# Fitting an antibody Fv to a plasmid stabilization protein

This site on a plasmid stabilization protein from Pseudomonadota mixes aromatic and aliphatic side chains with charged and polar ones. A binder has to cover the greasy surface without burying polar groups that have no partner. All structures and binding outcomes here come from computation, not measurement.

Target: MTRARFTREARAEFLAQTAYYETLRKGLGARFRAEIEQAAQLAATFPLHGRPGPASTRSRLVADFPFKLVYAQADFGILIHAVAGDHQLPEYWLGRVRRNGT

Starting Fv: VH: QVQLVQSGAEVKKPGSSVKVSCKASGYTFTNFAYSWVRQAPGQGLEWMGRIIPLFDIANYAQKFQGRVTITADKSTSTAYMELSSLRSEDTAVYYCARAIPIGYGRWVPDYWGQGTTVTVSS VL: QSVLTQPPSASGTPGQRVTISCSGSSSIFASLYINWYQQLPGTAPKLLIYDNNYKARGVPDRFSGSKSGTSASLAISGLQSEDEADYYCAAGIISKNTDVFGGGIKLTVL

The two are predicted to dock like this:
């Protein structure tokens, strides 16, 4: 069974962004969560469809939100290292990949 | 090339309204928010409000609540600010600014339009 | 009371290091992330520093930001005549989904 897991850092990003979106409008955080979960499931099912990146990572866009999931393959499926916004800080997550995986 | 181009200067009478446009180009419009900031002659910067076009959500400074409306047209990549019931104190340069999402609800204006002078006089 | 307070003016001589301050109430200032803007006469503001100490793209190394306790600082080392401008601190008030600017400080280079 292929699974998507979030690192501690990626889960923290996910939860914080979800909480912020909920302050903007009731239910917006729930929509964000649903799109993150769908992107994670698609990445676990089709891991090679993500855009290649450094350190054997790939990324997948999150529908309707300006975010991507940065992940790498693992024995159980995929490990998500970051819930990364589309702003101008590329690869800020790279140190996490080196610490949490190979 | 990132550009924010604002509409031209306006001269208005007290009690009327003004609507200033801010057209973005050179990037994906809906990935950013747009703040409106004004500056009266010889005075400091005053934040008026922000729109997040992706969700059509606007927030306003309390001082302008009820008089300002900030909107965006995603199809033309244009933000708008309309200020109603104008007074002489509303004479200022009005700036639009693109704001980057730093995460967790922080929006940082990183690129500013050229400004639009609005003069309110009888 | 203003959320962010700045002195109205400061001055320095070429080559000097100057520090421009921004302060606020102890109840909320610690949770704020401070941005700094430069405004040259007759121009739009330009972002210098964001999130207390990160330099915006293209900003000279002589500019730096810091924050501690109830105050934040913009430091300009090796002061140049072109640094004569108005400087604003700014922050987001996340609980209200609004932003605020300090009153600004006019820096004169003598």
């Amino acid at each position: 069974m292929t699974r998507a897991r979030f690192t501690r850092e990626a889960r923290a990003e996910f939860l914080a962004q979800t909480a912020y979106y909920e302050t903007l409008r009731k239910g917006l955080g729930a929509r964000f969560r649903a799109e993150i979960e769908q992107a994670a499931q698609l990445a676990a099912t089709f891991p090679l469809h993500g855009r290649p990146g450094p350190a054997s990572t790939r990324s997948r866009l999150v529908a309707d939100f300006p975010f991507k999931l940065v992940y790498a393959q693992a024995d159980f499926g995929i490990l998500i290292h970051a819930v990364a916004g589309d702003h101008q800080l590329p690869e800020y997550w790279l140190g996490r990949v080196r610490r949490n995986g190979t | 090339q990132v550009q924010l181009v604002q509409s031209g200067a306006e001269v208005k009478k007290p009690g009327s309204s003004v609507k200033v446009s801010c057209k973005a180009s050179g990037y994906t419009f809906t990935n950013f928010a747009y703040s409106w900031v004004r500056q009266a002659p010889g005075q400091g910067l005053e934040w008026m409000g922000r729109i997040i076009p992706l969700f059509d959500i606007a927030n306003y400074a309390q001082k302008f609540q009820g008089r300002v409306t900030i909107t965006a047209d995603k199809s033309t990549s244009t933000a708008y600010m309309e200020l109603s019931s104008l007074r002489s104190e509303d004479t200022a340069v009005y700036y639009c600014a693109r704001a980057i999402p730093i995460g967790y609800g922080r929006w940082v204006p990183d690129y500013w339009g050229q400004g639009t002078t609005v003069t309110v006089s009888s | 009371q203003s959320v962010l307070t700045q002195p109205p003016s400061a001055s320095g001589t070429p080559g000097q290091r100057v520090t421009i301050s921004c302060s606020g109430s102890s109840s909320i200032f610690a949770s704020l992330y401070i941005n700094w803007y430069q405004q040259l006469p007759g121009t739009a503001p330009k972002l210098l520093i964001y999130d207390n100490n990160y330099k915006a793209r293209g900003v000279p190394d002589r500019f730096s930001g810091s924050k501690s306790g109830t105050s934040a600082s913009l430091a300009i080392s090796g002061l140049q005549s072109e640094d004569e401008a108005d400087y604003y601190c700014a922050a987001g008030i996340i609980s209200k989904n609004t932003d605020v600017f300090g009153g600004g400080i006019k820096l004169t280079v003598l």

Binder residues are marked HC (heavy chain) or LC (light chain), and unmarked residues belong to the target. Numbering runs sequentially along each chain. Each variant is built on and compared with the baseline, the best design so far.

## Variant 1

The predicted interface for HC N31K, HC I57M and HC G105I is likely worse than that of the baseline. Originally, HC I57 in CDR-H2 rests against L24 and R25, HC N31 in CDR-H1 grazes P66 and D86, and HC G105 in CDR-H3 just reaches Y20. The larger replacements may crowd these spots, but the variant cannot be placed reliably enough to tell.

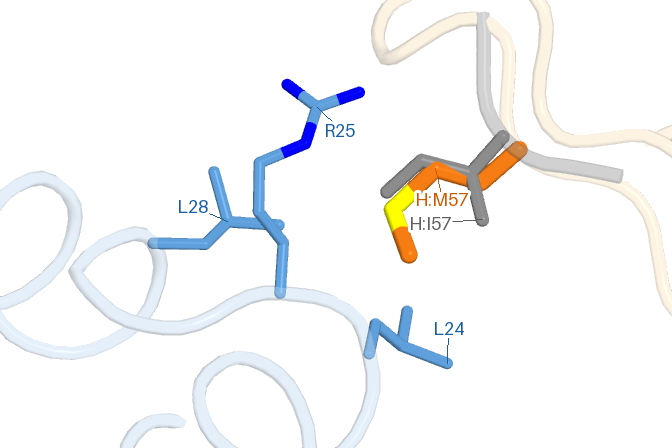
HC I57M beside L24, R25 and L28, with the old side chain gray, the new one orange and target residues blue. Each close-up shows one of several predicted models, with close polar atoms joined by dashes; the text follows the consensus of the predictions, so the two can differ.

## Variant 2

According to the prediction, the variant with HC I52F and HC L54V binds worse than the baseline. In CDR-H2, HC I52 normally meets L24 and HC L54 meets P66. Both positions stay hydrophobic, so shape may be the problem, although the new contacts are uncertain.

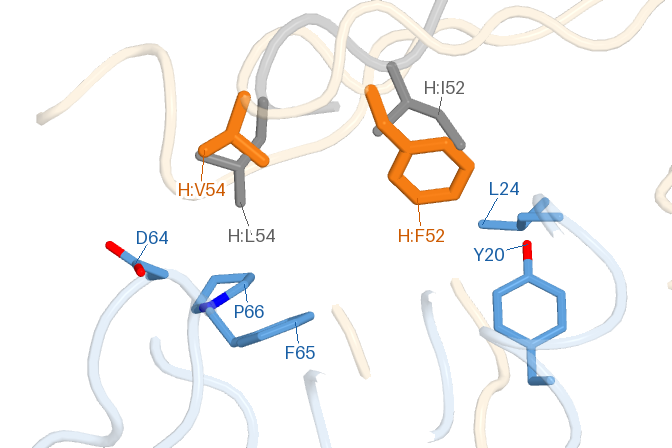
HC I52F and HC L54V near Y20, L24, F65 and P66.

## Variant 3

Comparing HC I57M plus LC Y50W with the baseline, the predicted advantage goes to the baseline. Methionine replaces a branched side chain against L24 and R25 with a more flexible one, while framework residue LC Y50 has no consistent contact to lose. Without a dependable pose, neither substitution can be blamed alone.

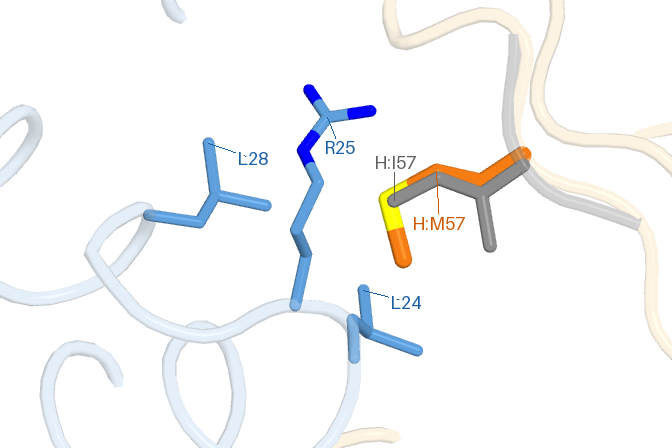
HC I57M, overlaid on the baseline pose, near L24, R25 and L28.

## Variant 4

Introducing LC R57S and LC N97M lowers the predicted affinity. LC R57 in CDR-L2 has no stable partner on the target, and LC N97 in CDR-L3 only brushes Y20, T23 and L24. These sparse contacts do not explain the decline, and the variant's placement is unresolved.

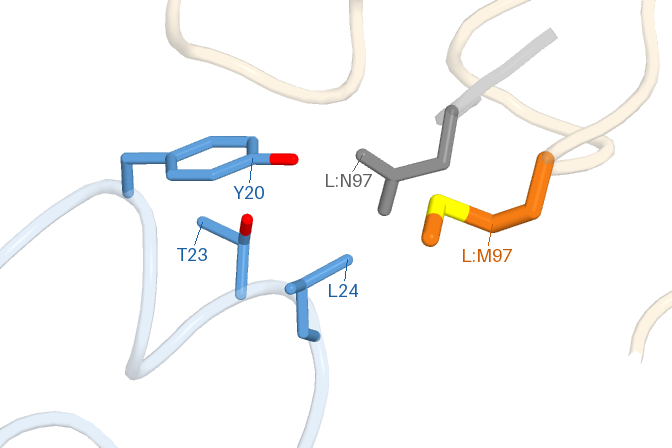
LC N97M beside Y20, T23 and L24.

## Variant 5

With HC Y104R and HC G105H in place, the target is expected to be engaged less well than by the baseline. HC Y104 in CDR-H3 lies against helix residues E13 and A16. Arginine could in principle complement the glutamate, while histidine adds bulk near Y20 and removes glycine's backbone freedom. No trustworthy structure shows which effect matters.

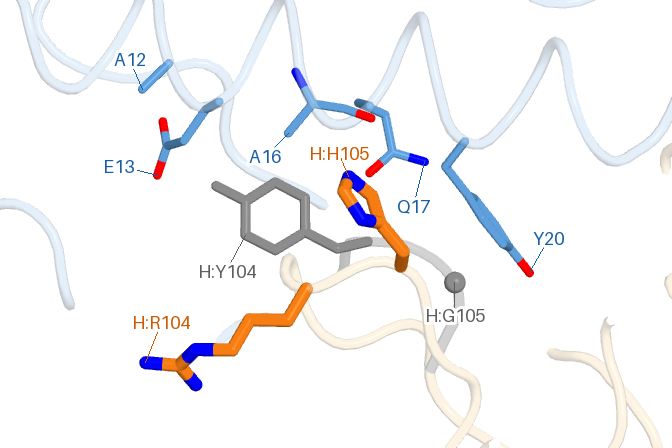
HC Y104R and HC G105H along E13, A16, Q17 and Y20.

## Variant 6

Relative to the baseline, the modelled variant with HC L54I, HC F55R and HC Y104Q probably binds worse. HC F55 ordinarily nestles among Y21, L28 and F65, with a backbone hydrogen bond to R25. A charge there is plausibly costly, but the side chains facing P66 and E13/A16 change too, and the resulting geometry is unclear.

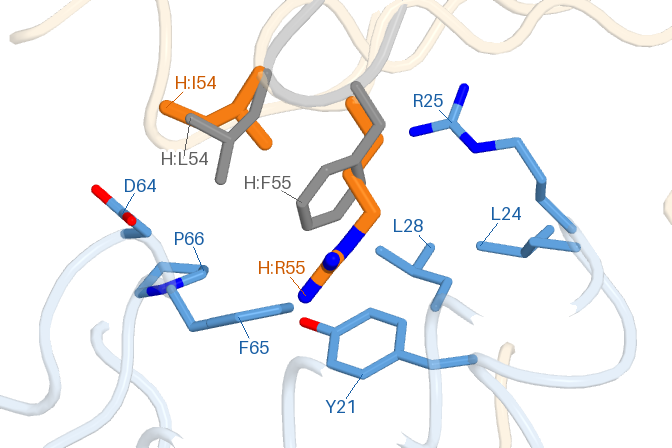
HC F55R and HC L54I, overlaid on the baseline pose, near Y21, L28, F65 and P66.

## Variant 7

The computed interface for HC F55L, HC P101H and HC Y104R is likely poorer than the baseline's. Two aromatic contacts are replaced, along with a CDR-H3 proline that leans on H87 and shares a backbone hydrogen bond with it. Less hydrophobic surface and a looser loop could both contribute, though no reliable pose confirms either.

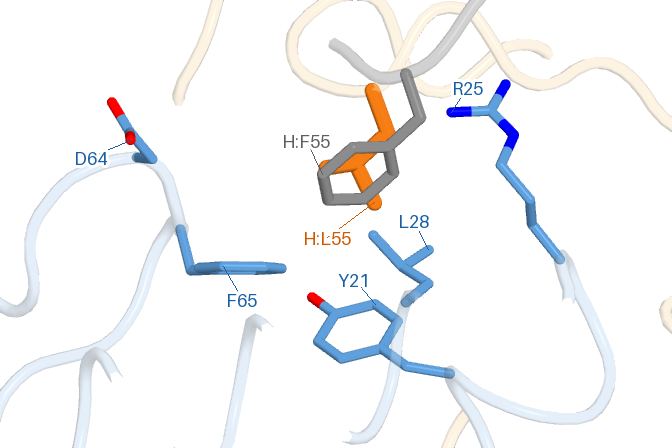
HC F55L among Y21, R25, L28 and F65.

## Variant 8

The prediction has HC N31W, HC I57D and LC N97Y binding worse than the baseline. Two small, lightly engaged amides become large rings, and aspartate brings a charge to the L24/R25 contact. It might suit the arginine but would cover the leucine poorly. The new arrangement is uncertain, and the starting design remains the baseline.

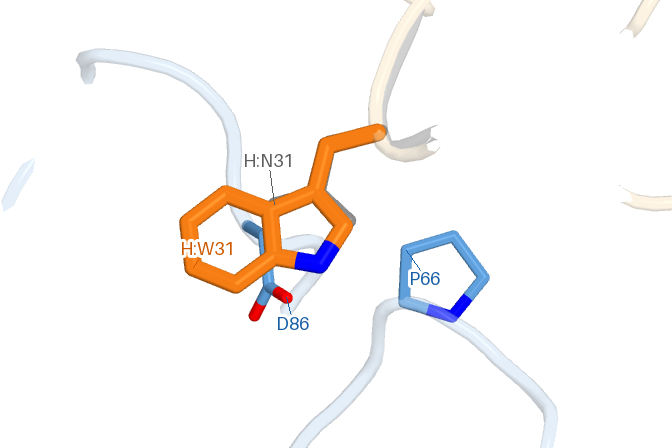
HC N31W, overlaid on the baseline pose, near P66 and D86.

## Variant 9

Setting HC G103Q, HC Y104R and LC N97H against the baseline gives the variant a large predicted advantage. Where HC G103 only skimmed Q17, glutamine lies against E13 and Y92 and hydrogen bonds to Q88. HC R104 keeps the A16 contact, gives up E13 and gains a backbone hydrogen bond to Q17. LC H97 settles onto Y20, T23 and L24, which asparagine hardly reached.

The pose also shifts. HC G105 gains a backbone hydrogen bond to Q17, and HC P101 meets P66 and F67 while losing its bond to H87. HC I52 and HC L54 loosen from L24 and P66. Fuller coverage with paired polar groups may explain the gain, but no substitution is isolated. All three carry forward.

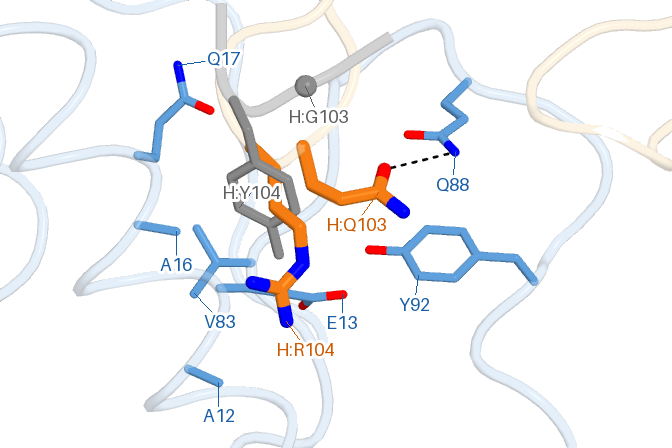
HC Y104R and HC G103Q near E13, A16, Q17, Q88 and Y92.

## Variant 10

Introducing HC L54S and LC Y50V leaves the predicted affinity about the same. In the shifted pose, HC L54 merely grazes D64, F65 and P66, and LC Y50 rests on L89. Neither smaller replacement holds a contact, suggesting that these interactions contribute little. The baseline is kept.

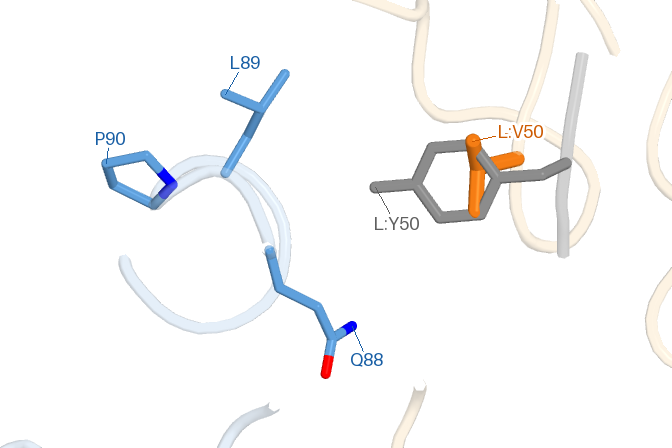
LC Y50V beside Q88, L89 and P90.

## Variant 11

With HC N31S and LC I94V in place, the target is predicted to be engaged better than by the baseline. Serine brushes P66 and H87 as asparagine did, and valine preserves the CDR-L3 contact with Y20. Elsewhere, LC Y50 reaches P90 and LC H97 hydrogen bonds to T23, so the smaller side chains may let their neighbours settle. Both substitutions carry forward.

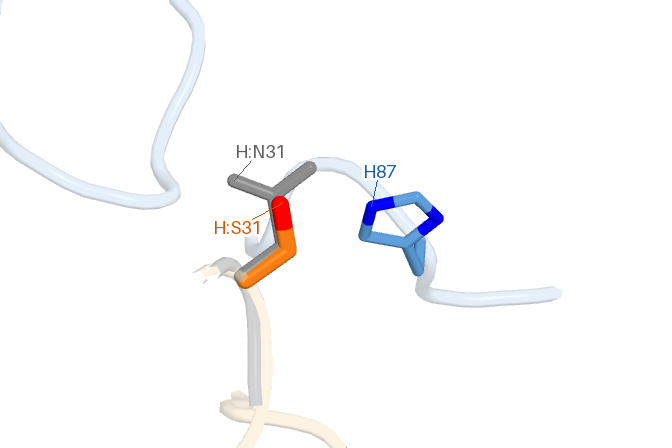
HC N31S beside H87.

## Variant 12

Relative to the baseline, HC I57L, HC P101E and HC G105L are expected to bind far worse. Glutamate puts a charge where proline covered the nonpolar P66 and F67. Leucine at HC 105 could disturb the backbone hydrogen bond to Q17, and the side chain over L24 and R25 changes shape. These are inferences from the baseline, since the variant has no well-defined pose.

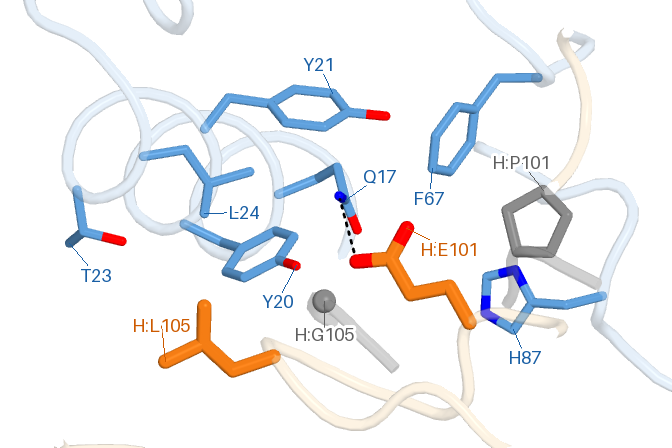
HC P101E and HC G105L near Q17, Y20, F67 and H87.

## Variant 13

The predicted interface for HC Q103G, HC R106G and LC H97N is likely on a par with the baseline's. HC G103 gives up E13 and Y92 but still bonds to Q88, now through a backbone hydrogen bond. HC G106 in CDR-H3 skims Q17 and Y20, where arginine had no lasting contact. LC N97 loses T23, stays against Y20 and L24, and hydrogen bonds to Y20.

LC Y50 also lets go of L89 and P90, while LC R57 moves onto L89. Gains and losses may cancel, and the baseline stays.

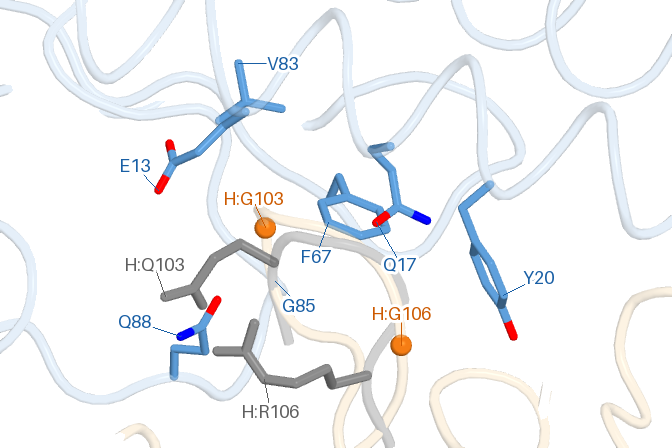
HC Q103G and HC R106G near E13, Q17, Y20 and Q88.

## Variant 14

According to the prediction, the variant with HC F55L, HC R104T and LC V94F binds far worse than the baseline. All three positions keep their partners, and HC L54 gains F65. LC Y50 loses L89 and P90, but it also did so in variant 13 without a net penalty, so the contacts do not explain the drop. Possibly leucine fills the space among Y21, L28 and F65 less well than a ring, or phenylalanine crowds Y20.

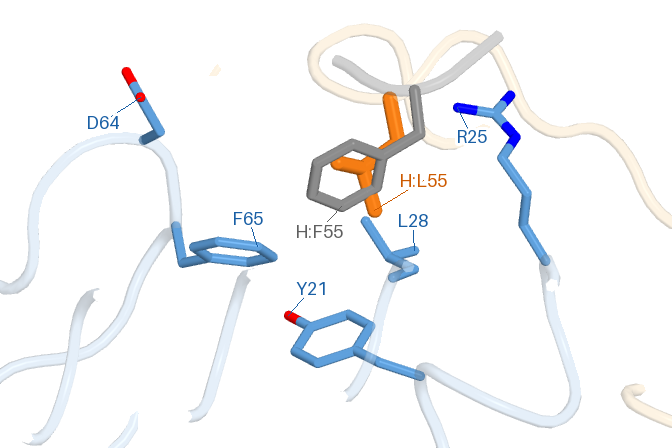
HC F55L facing Y21, R25, L28 and F65.

## Variant 15

Between HC R104Y plus HC W107F and the baseline, the computed advantage goes to the variant. The restored tyrosine covers A12 and E13 as well as A16 and keeps the backbone hydrogen bond to Q17. A flat ring plausibly suits the shallow surface that two alanines leave on a helix. At HC 107 in CDR-H3, phenylalanine trades tryptophan's hydrogen bond to Y20 for packing against that residue.

HC I100 gains H87, while HC P101 loses F67 and LC H97 loses its bond to T23. Both substitutions carry forward, with their separate shares unknown.

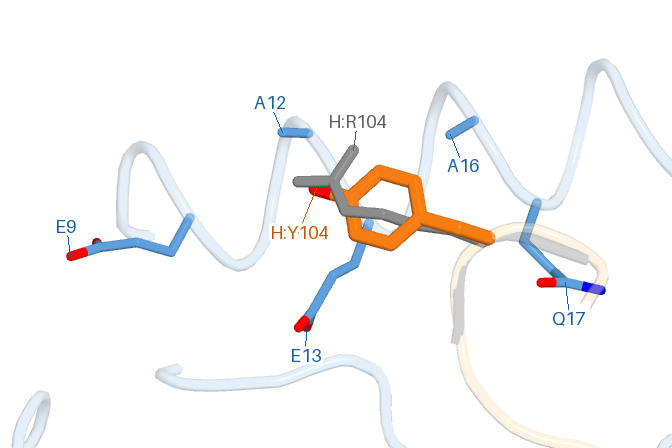
HC R104Y along E9, A12, E13, A16 and Q17.

## Variant 16

Introducing HC Y104F and HC G105W sharply lowers the predicted affinity. The first removes only a hydroxyl from the ring over A12, E13 and A16. The second adds a very large side chain where the loop hydrogen bonds to Q17. Crowding seems the likelier cause, as every variant replacing HC G105 fares worse, but none tests it alone and this pose is unreliable.

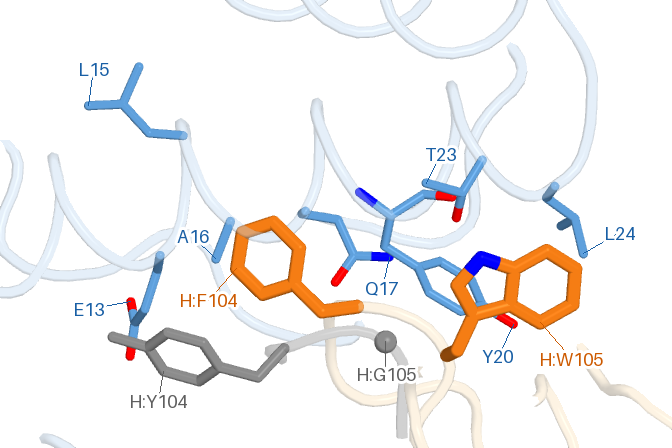
HC Y104F and HC G105W, overlaid on the baseline pose, near E13, A16, Q17 and Y20.

## The resulting design

Variant 15 is the best overall, with a confidently modelled interface and far better predicted binding than the start. It carries HC N31S, HC G103Q, HC W107F, LC I94V and LC N97H, and HC 104 is back to tyrosine.

Final Fv: VH: QVQLVQSGAEVKKPGSSVKVSCKASGYTFTSFAYSWVRQAPGQGLEWMGRIIPLFDIANYAQKFQGRVTITADKSTSTAYMELSSLRSEDTAVYYCARAIPIQYGRFVPDYWGQGTTVTVSS VL: QSVLTQPPSASGTPGQRVTISCSGSSSIFASLYINWYQQLPGTAPKLLIYDNNYKARGVPDRFSGSKSGTSASLAISGLQSEDEADYYCAAGIVSKHTDVFGGGIKLTVL

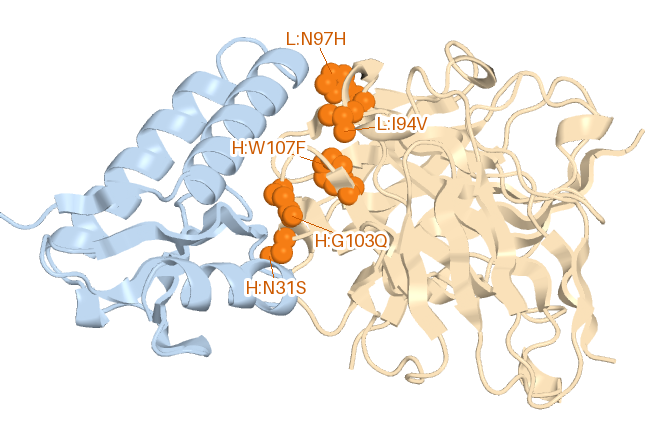
The whole final complex, with the target pale blue, the binder pale orange and side chains that differ from the start as orange spheres.

## What this target wants from a binder

The predictions favor a CDR-H3 that lies close along the target helix, with tyrosine at HC 104 over A12, E13 and A16, glycine at HC 105, and backbone hydrogen bonds from both positions to Q17. HC P101 covers P66, and HC I100 and HC I102 meet H87 and Q88. Glutamine at HC 103 reaches E13, Q88 and Y92, although glycine does about as well in one combination.

Hydrophobic side chains are favored in CDR-H2: phenylalanine at HC 55 among Y21, L28 and F65, and isoleucine at HC 57 over L24 and R25. Around Y20, the preferred set is HC F107, a compact LC V94 and the polar ring of LC H97. HC S31 and HC F32 against H87, and LC Y54 against Y92, complete the interface. HC 54 and LC 50 appear tolerant of smaller residues.

The predictions disfavor variants that add bulk at HC 105, replace HC F55, HC I57 or HC P101, or put charge against the nonpolar patches. Because these substitutions always come with others, each caution is an inference from combinations.